Student: The target is 3-hydroxylacyl-ACP dehydratase from Rhodoferax.

Target sequence: MTIDRAWIQRHIPHQGTMCLLEVVKQWDDTSIQCLAHNHVALDNPLRNTHGLPISAGIEYAAQAMAVHGALLAPVDQLPEVGYLTSVRNVQWWTPRLDNVGAEITIQATRISGNEVSLLYEFSVLCHERLLLRGRAGVMVKPPASPQNLLAPLA

Starting nanobody: QVQLQESGGGLVQAGGSLRLSCAVSGSSVSSNMMGWYRQAPGKQREFVASIFGLLGPAYRDSVKGRFTISRDNAKNTVYLQMNSLKPEDTAVYYCNAIDFGGEEGGTEQEYWGQGTQVTVSS

This is the structural model for those sequences.
Amino acid sequence: MTIDRAWIQRHIPHQGTMCLLEVVKQWDDTSIQCLAHNHVALDNPLRNTHGLPISAGIEYAAQAMAVHGALLAPVDQLPEVGYLTSVRNVQWWTPRLDNVGAEITIQATRISGNEVSLLYEFSVLCHERLLLRGRAGVMVKPPASPQNLLAPLA
Amino acid sequence: QVQLQESGGGLVQAGGSLRLSCAVSGSSVSSNMMGWYRQAPGKQREFVASIFGLLGPAYRDSVKGRFTISRDNAKNTVYLQMNSLKPEDTAVYYCNAIDFGGEEGGTEQEYWGQGTQVTVSS
């Protein structure tokens, strides 16, 4: 099953140019790998006058984590909303993303967590070149109304 | 050198509102992870809200729906709008910045303001 941009936009809140990920290449219970090409696009909403700063890679990683949570959610439940609460141990090897190559790979791996708090390691690469890595804390919120999970499916 | 200066604290009745400001110099709020933390007497400092890039803001559960974090990139300032205040919101509120700028091979740098007191009377 191909997890493409249309799927991603249905399962995370980011729409249009705000949806940074193009496709999920692979995933399992602990990890996800996504691809993107819009880091070179002039209409990328994260660009500033100097290009696309490396800090934008953290937003790519956060969306990959949100997609991973949506993929792991039970089929009969609404996806839980995740929020980025911390970013630590961040290291980078380039100041900009817009000049590294045509395709970037976003990798995220769960290293600990529970129902409400998750810790991921993440990285952004171009081909095999590591550009950015770090750890991100994500707070997961249950759906606003648990009763919606019991409602008849249309 | 990076400096964070909070303002807007004070005494307010329960149910009231306050708007905190954090003016930043020496770093850009648009590229930082900006946050608010609070510490009540005798308690550990706790997360309140954060904002980063174009991601949706994160909030502590107990303030969600009542508090709103925002930023003004032109003024290089971050705000915390606090509505429907409760006595348990009484604390010193600190602005936090995580800066990802710097040389190739760098690591994040973390900065704190000195805090602003918020007191909510019942």
């Amino acid at each position: 099953m191909t997890i493409d941009r249309a799927w991603i936009q249905r399962h995370i809140p980011h729409q249009g140019t705000m949806c940074l990920l193009e496709v999920v290449k692979q995933w399992d219970d602990t990890s996800i790998q996504c691809l993107a090409h819009n880091h070179v696009a002039l209409d990328n909403p994260l660009r500033n006058t100097h290009g696309l700063p490396i800090s934008a890679g953290i937003e790519y990683a956060a969306q990959a984590m949100a997609v991973h949570g949506a993929l792991l959610a039970p089929v009969d439940q609404l996806p839980e909303v995740g929020y980025l609460t911390s970013v630590r141990n961040v290291q980078w090897w380039t100041p900009r993303l817009d000049n590294v190559g045509a395709e970037i790979t976003i990798q995220a791996t769960r290293i600990s967590g529970n129902e409400v708090s998750l810790l991921y390691e993440f990285s952004v690469l171009c081909h095999e070149r590591l550009l950015l890595r770090g750890r991100a804390g994500v707070m997961v919120k249950p759906p606003a109304s648990p009763q919606n999970l019991l409602a008849p499916l249309a | 050198q990076v400096q964070l200066q909070e303002s807007g604290g004070g005494l307010v009745q329960a149910g009231g509102s306050l708007r905190l400001s954090c003016a930043v110099s020496g770093s850009s709020v648009s590229s930082n992870m900006m946050g608010w933390y609070r510490q009540a007497p005798g308690k550990q400092r706790e997360f309140v809200a954060s904002i980063f890039g174009l991601l949706g803001p994160a909030y502590r559960d107990s303030v969600k729906g009542r508090f709103t974090i925002s930023r003004d990139n032109a003024k290089n300032t971050v705000y915390l709008q606090m509505n429907s205040l409760k006595p348990e919101d009484t604390a010193v509120y600190y602005c936090n910045a995580i800066d990802f700028g710097g040389e190739e091979g760098g690591t994040e740098q973390e900065y704190w303001g000195q805090g602003t007191q918020v007191t909510v009377s019942s």

Tutor: All the structures and binding outcomes here are computational estimates, and none has been measured.

Student: Numbering straight along each chain, the nanobody's Leu54 in CDR2 rests against target Met18, Pro45 and Leu46, and its backbone hydrogen-bonds to Glu59. I need a binder at least as good as the starting one. Does Leu54Ile clear that bar?

Tutor: Yes, it is predicted to match it. Isoleucine loses Pro45 but keeps Met18, Leu46 and the backbone bond, so this hydrophobic patch seems to accept either shape. With no gain, the starting design remains the current lead.

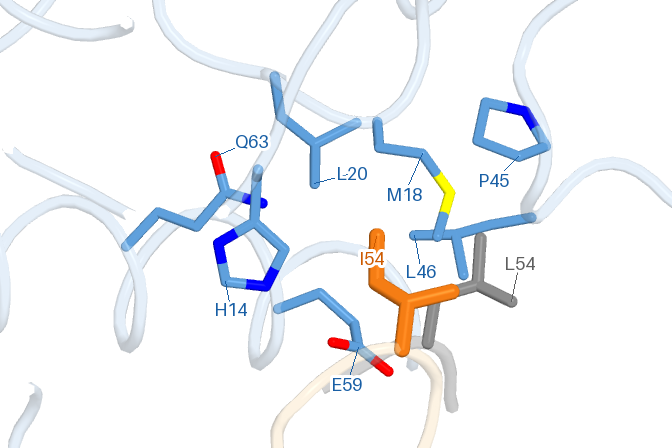
Leu54Ile near target Met18, Pro45, Leu46 and Glu59, with the old side chain gray, the new one orange and target residues blue. In every panel, a dashed line is a polar contact in that particular model; the description keeps to bonds found in a majority of the models.

Student: Phe100 in CDR3 sits against the target's Ser55, Ile58, Val87 and Val90. Is the nanobody a worse binder after Phe100Trp?

Tutor: Yes, it is predicted to bind worse. Tryptophan keeps those neighbors and reaches target Trp92, but the binder's Glu103 and Gly105 lose their hydrogen bonds to Trp92, and Glu104 leaves target Trp93. Although binder Gly106 gains a backbone bond to Trp92, the larger ring probably unsettles the loop.

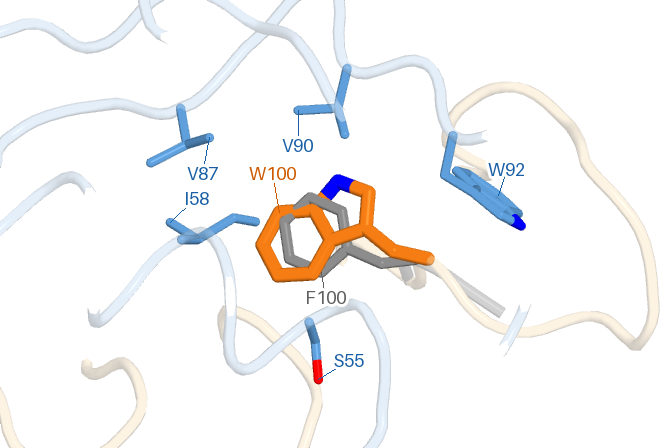
Phe100Trp with target Ser55, Ile58, Val87, Val90 and Trp92.

Student: Phe52 in CDR2 lies against Ser55 and Ile58 on a target helix. Does Phe52Tyr hurt binding?

Tutor: Yes, the prediction is that it hurts. Tyrosine contacts Ile58 and Glu59 and even hydrogen-bonds to the backbone of Ser55. Burying a hydroxyl costs it its bonds to water, and the new bond may not repay that in a spot suited to a nonpolar ring.

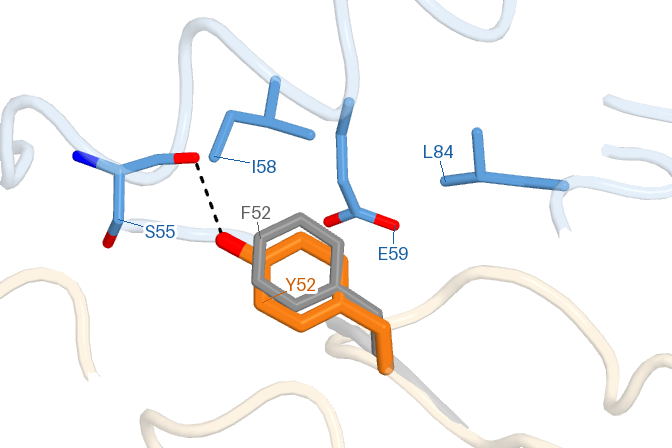
Phe52Tyr with target Ser55, Ile58, Glu59 and Leu84.

Student: Ser31 in CDR1 only grazes target Ser55. Is binding lower or higher after Ser31Glu?

Tutor: Neither; predicted binding is essentially the same. The glutamate just brushes target Asn48, apparently too near the rim for its charge to matter. Binder Thr107 picks up a hydrogen bond to the backbone of target Val90, with no evident benefit.

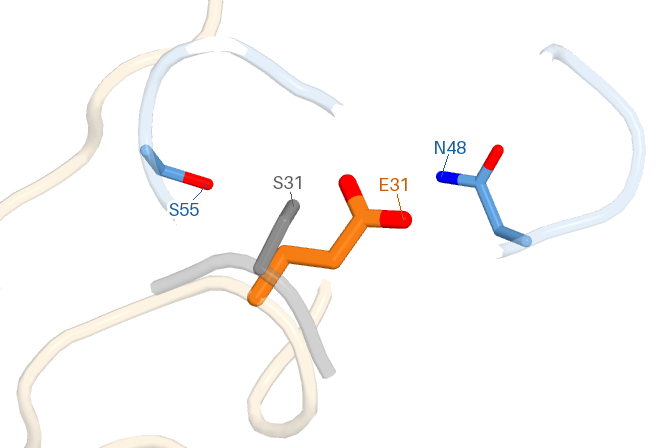
Ser31Glu with target Asn48 and Ser55.

Student: Met33, also in CDR1, lies along a target strand at Leu84, Thr85, Ser86 and Val87. Quick question: does Met33Ser make the nanobody bind better?

Tutor: No, it is expected to bind worse. Serine makes no lasting contact with the target. Methionine's long, flexible, nonpolar side chain can mold itself to the strand, and shortening it probably leaves a gap.

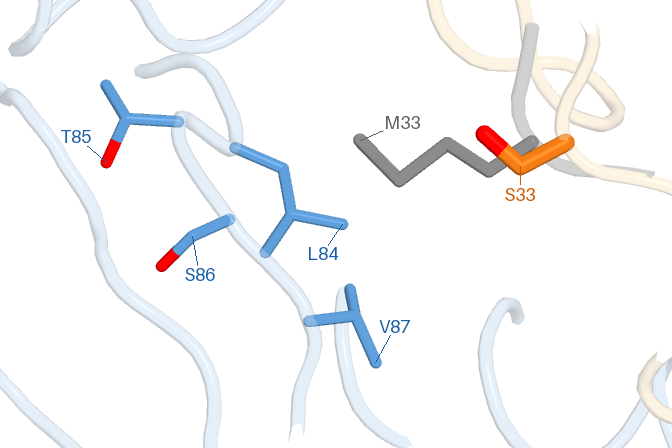
Met33Ser with target Leu84, Thr85, Ser86 and Val87.

Student: Back to the binder's Ser31 and its faint contact with target Ser55. Is Ser31Gln at least as good as the current lead?

Tutor: Yes, the two are level in the predictions. Glutamine skims target Asn48 and Ser55 without settling against either. A longer polar side chain, charged or neutral, seems to find little to hold here.

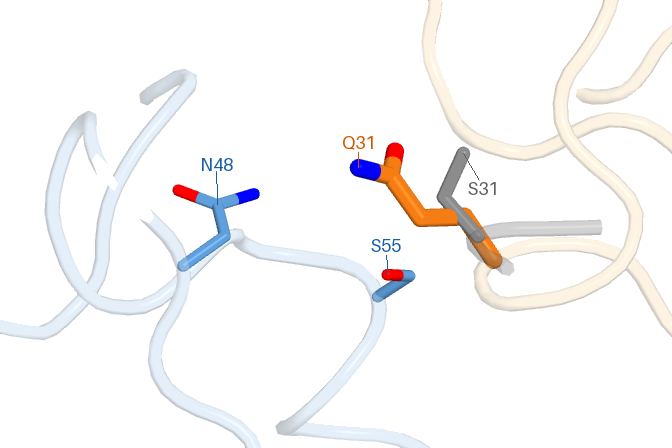
Ser31Gln with target Asn48 and Ser55.

Student: Glu108 in CDR3 leans on target Arg88 and Asn89. Its side chain hydrogen-bonds to the backbone of Asn89 and Val90, and its own backbone pairs with Val90. Does Glu108Ile leave us with a worse binder?

Tutor: Yes, far worse by prediction. The mutant cannot be placed reliably on the target, so there are no new contacts to trust. Isoleucine's side chain cannot accept hydrogen bonds, which suggests that the carboxylate anchors CDR3 to the target's exposed backbone.

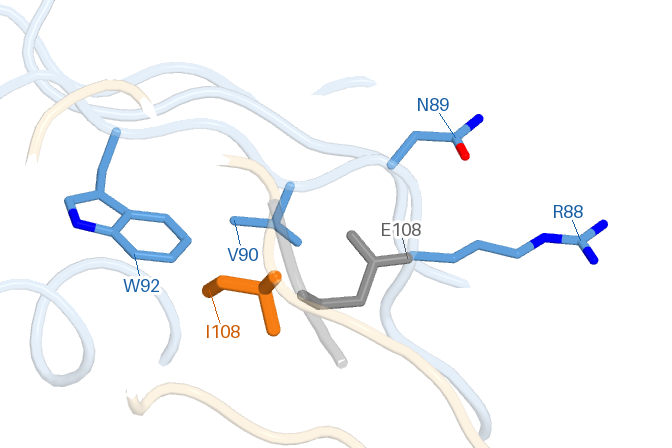
Glu108Ile with target Arg88, Asn89, Val90 and Trp92.

Student: Tyr59 in CDR2 has only a glancing contact with target Met139. Does Tyr59Gln hurt?

Tutor: No, computed binding is essentially unchanged. Glutamine has the same marginal contact with Met139, so the aromatic ring was probably contributing little to the interface.

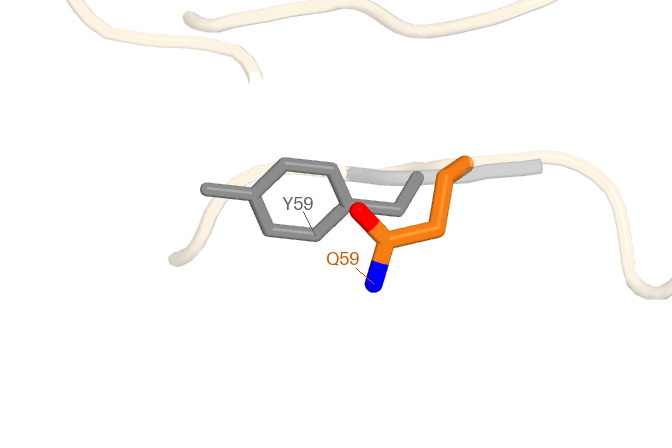
Tyr59Gln, with no target residue close enough to be drawn.

Student: Returning to the binder's Phe52, against target Ser55 and Ile58, is binding lower or higher after Phe52Asn?

Tutor: Much lower, according to the prediction, and no dependable bound arrangement emerges. Asparagine is small and polar, so it presumably cannot cover Ile58 as the ring does. Together with the tyrosine mutant, this points to a need for nonpolar bulk.

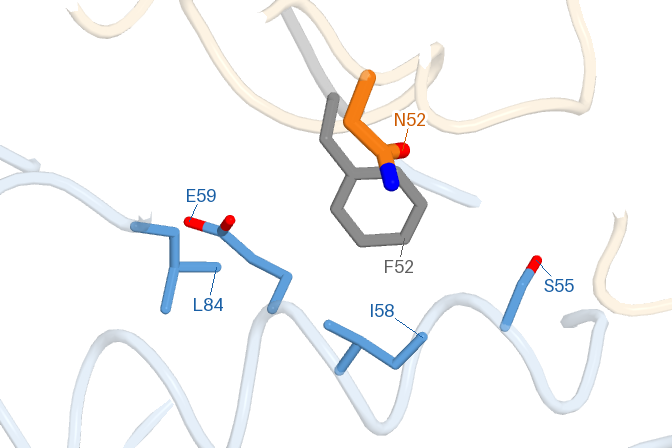
Phe52Asn with target Ser55, Ile58, Glu59 and Leu84.

Student: The binder's Glu108 touches target Arg88 and bonds to the backbone of Asn89 and Val90. Does Glu108Asp improve binding?

Tutor: No, modelled binding stays about the same. Aspartate gives up the Arg88 contact but keeps the hydrogen bonds and nestles against Val90, while binder Thr107 meets target Gln91. Retaining the carboxylate seems sufficient in this design. We keep the glutamate.

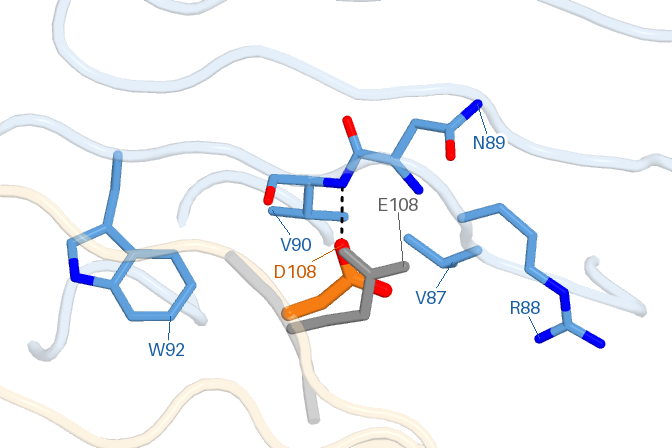
Glu108Asp with target Val87, Arg88, Asn89, Val90 and Trp92.

Student: Take the binder's Tyr59 again, just within reach of target Met139. Does Tyr59Trp at least equal the current lead?

Tutor: Yes, it is predicted to equal it. The larger ring comes near target Tyr83, Met139 and Lys141 but touches them only lightly. This position seems poorly placed to engage the target, whatever the size of its side chain.

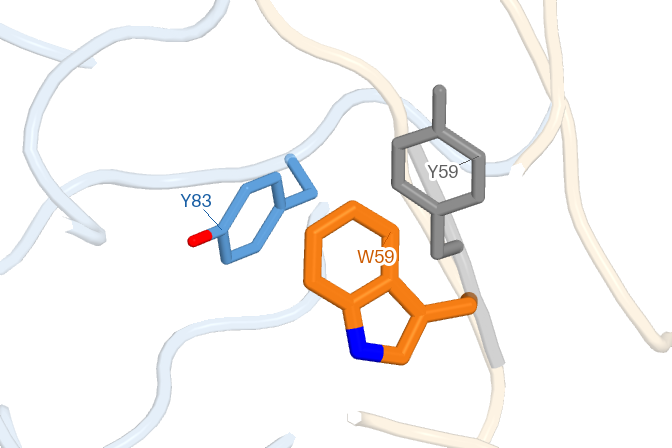
Tyr59Trp with target Tyr83.

Student: Gly101 in CDR3 makes slight contact with target Trp92. Is the nanobody a worse binder after Gly101Val?

Tutor: No, it is predicted to bind better, and this mutant becomes the current lead. The contacts don't explain it: valine still only grazes Trp92, and the bond that binder Gly106 gains to Trp92 also appears in mutants that fare no better. Valine allows fewer backbone shapes than glycine, so it may steady the loop.

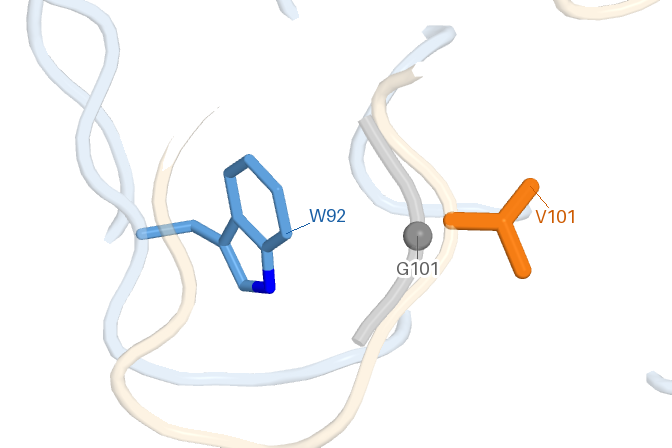
Gly101Val with target Trp92.

Student: With Val101 in place, the binder's Glu108 contacts target Arg88, Asn89 and Val90 and has the same hydrogen bonds. Does Glu108Asp hurt here?

Tutor: Yes, here it lowers predicted binding, so glutamate stays. Aspartate again keeps the bonds and loses Arg88. Elsewhere, binder Lys64 bonds to target Tyr83 but sits near the similarly charged Lys141. These contacts don't clearly explain the different outcome, though a stiffer loop might adapt less readily to a shorter side chain. A mutation tolerated in one design needs rechecking in another.

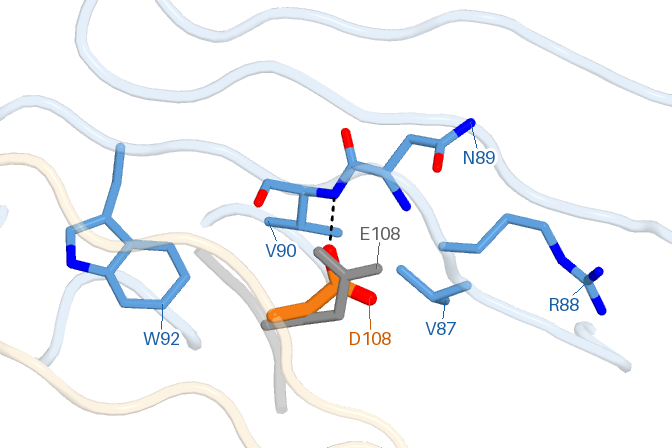
Glu108Asp in the Val101 design, with target Arg88, Asn89 and Val90.

Student: Gly56 in CDR2 hardly reaches target Tyr83. Is binding lower or higher after Gly56Leu?

Tutor: Higher, in the prediction. Leucine settles against target Pro13 and Tyr83, and binder Lys64 gains a hydrogen bond to Tyr83. Both target rings offer surface for a hydrophobic side chain, which glycine probably left unused. The current lead now carries Gly101Val+Gly56Leu.

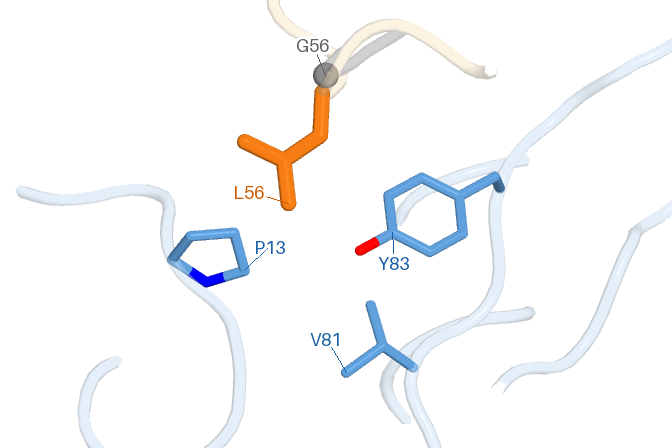
Gly56Leu with target Pro13, Val81 and Tyr83.

Student: Gly53, in the same loop, lightly touches target Leu46 and Glu59. Does Gly53Tyr make the nanobody bind better?

Tutor: Yes, predicted binding goes up. Tyrosine fits against target Leu46, Ser55, Ala56 and Glu59 and hydrogen-bonds to Ser55, as the backbone of binder Ser31 now does too. There are losses: binder Leu54 leaves Pro45, Ala58 draws back from Tyr83, and Phe100 leaves Val87. Filling the space beside the helix apparently outweighs them, and Tyr53 joins the current lead.

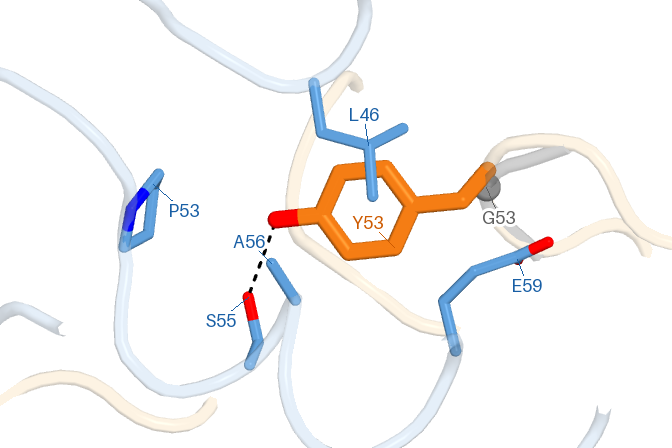
Gly53Tyr with target Leu46, Pro53, Ser55, Ala56 and Glu59.

Student: Ala58 in CDR2 now just skirts target Tyr83, Leu84, Thr85 and Met139. Does Ala58Leu hold its own against the current lead?

Tutor: Yes, it is predicted to match it. Leucine makes firmer contact with Tyr83 and Thr85, and binder Tyr53 bonds to the backbone of target Ala56. However, binder Met33 loses target Thr85, Ser86 and Val87. The gains and losses plausibly cancel, so alanine stays.

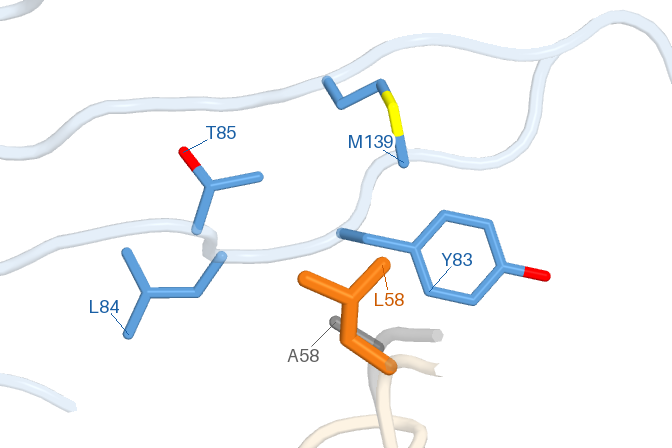
Ala58Leu with target Tyr83, Leu84, Thr85 and Met139.

Student: The binder's Leu54 now contacts target Met18, Leu46 and Glu59, with hydrogen bonds from its backbone to His14 and Glu59. Is Leu54Ile worse than the current lead?

Tutor: No, it is expected to bind about the same. Isoleucine keeps all of that and also rests against His14, while binder Phe100 regains target Val87. Again either hydrophobic shape seems to serve, and leucine is retained.

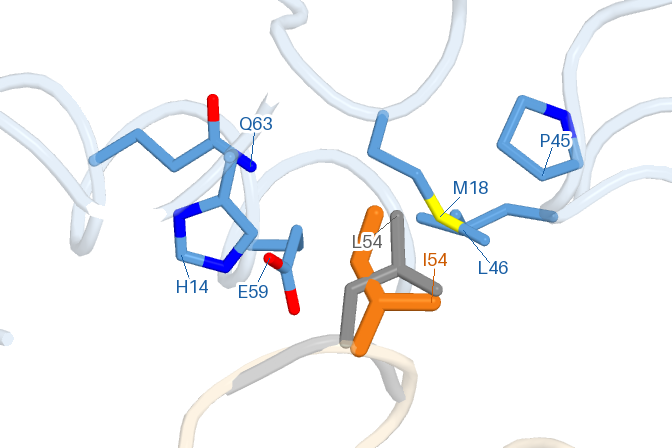
Leu54Ile in the Tyr53 design, with target His14, Met18, Leu46 and Glu59.

Student: Which design is best overall?

Tutor: The one carrying Gly53Tyr+Gly56Leu+Gly101Val. It is predicted to bind far better than the starting nanobody, and its interface is modelled with confidence.

Final sequence: QVQLQESGGGLVQAGGSLRLSCAVSGSSVSSNMMGWYRQAPGKQREFVASIFYLLLPAYRDSVKGRFTISRDNAKNTVYLQMNSLKPEDTAVYYCNAIDFVGEEGGTEQEYWGQGTQVTVSS

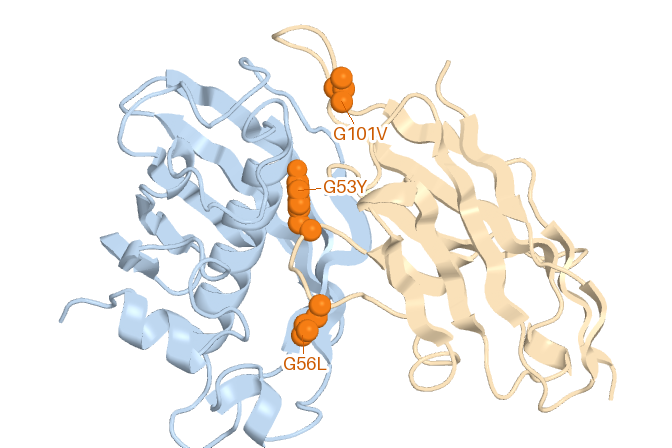
The final complex, with the target pale blue, the binder pale orange and the side chains that differ from the start as orange spheres.

Student: So what does this target want from a binder?

Tutor: The predictions favor nonpolar cover for its helix and nearby strand. On the binder, that means phenylalanine at 52 and 100 against target Ile58, and methionine at 33 along Leu84 to Val87. They favor leucine or isoleucine at 54 beside Met18 and Leu46, tyrosine at 53 against the helix, and leucine at 56 against Pro13 and Tyr83.

In CDR3, they favor a carboxylate at 108, preferably glutamate, bonding to the backbone of target Asn89 and Val90, and an undisturbed set of backbone bonds to Trp92. Valine is preferred to glycine at 101, perhaps for rigidity.

The mutations tried at binder positions 31, 58 and 59 make little predicted difference. The predictions argue against polar groups at 52, a short side chain at 33, a larger ring at 100, and a hydrophobic residue in place of the acid at 108.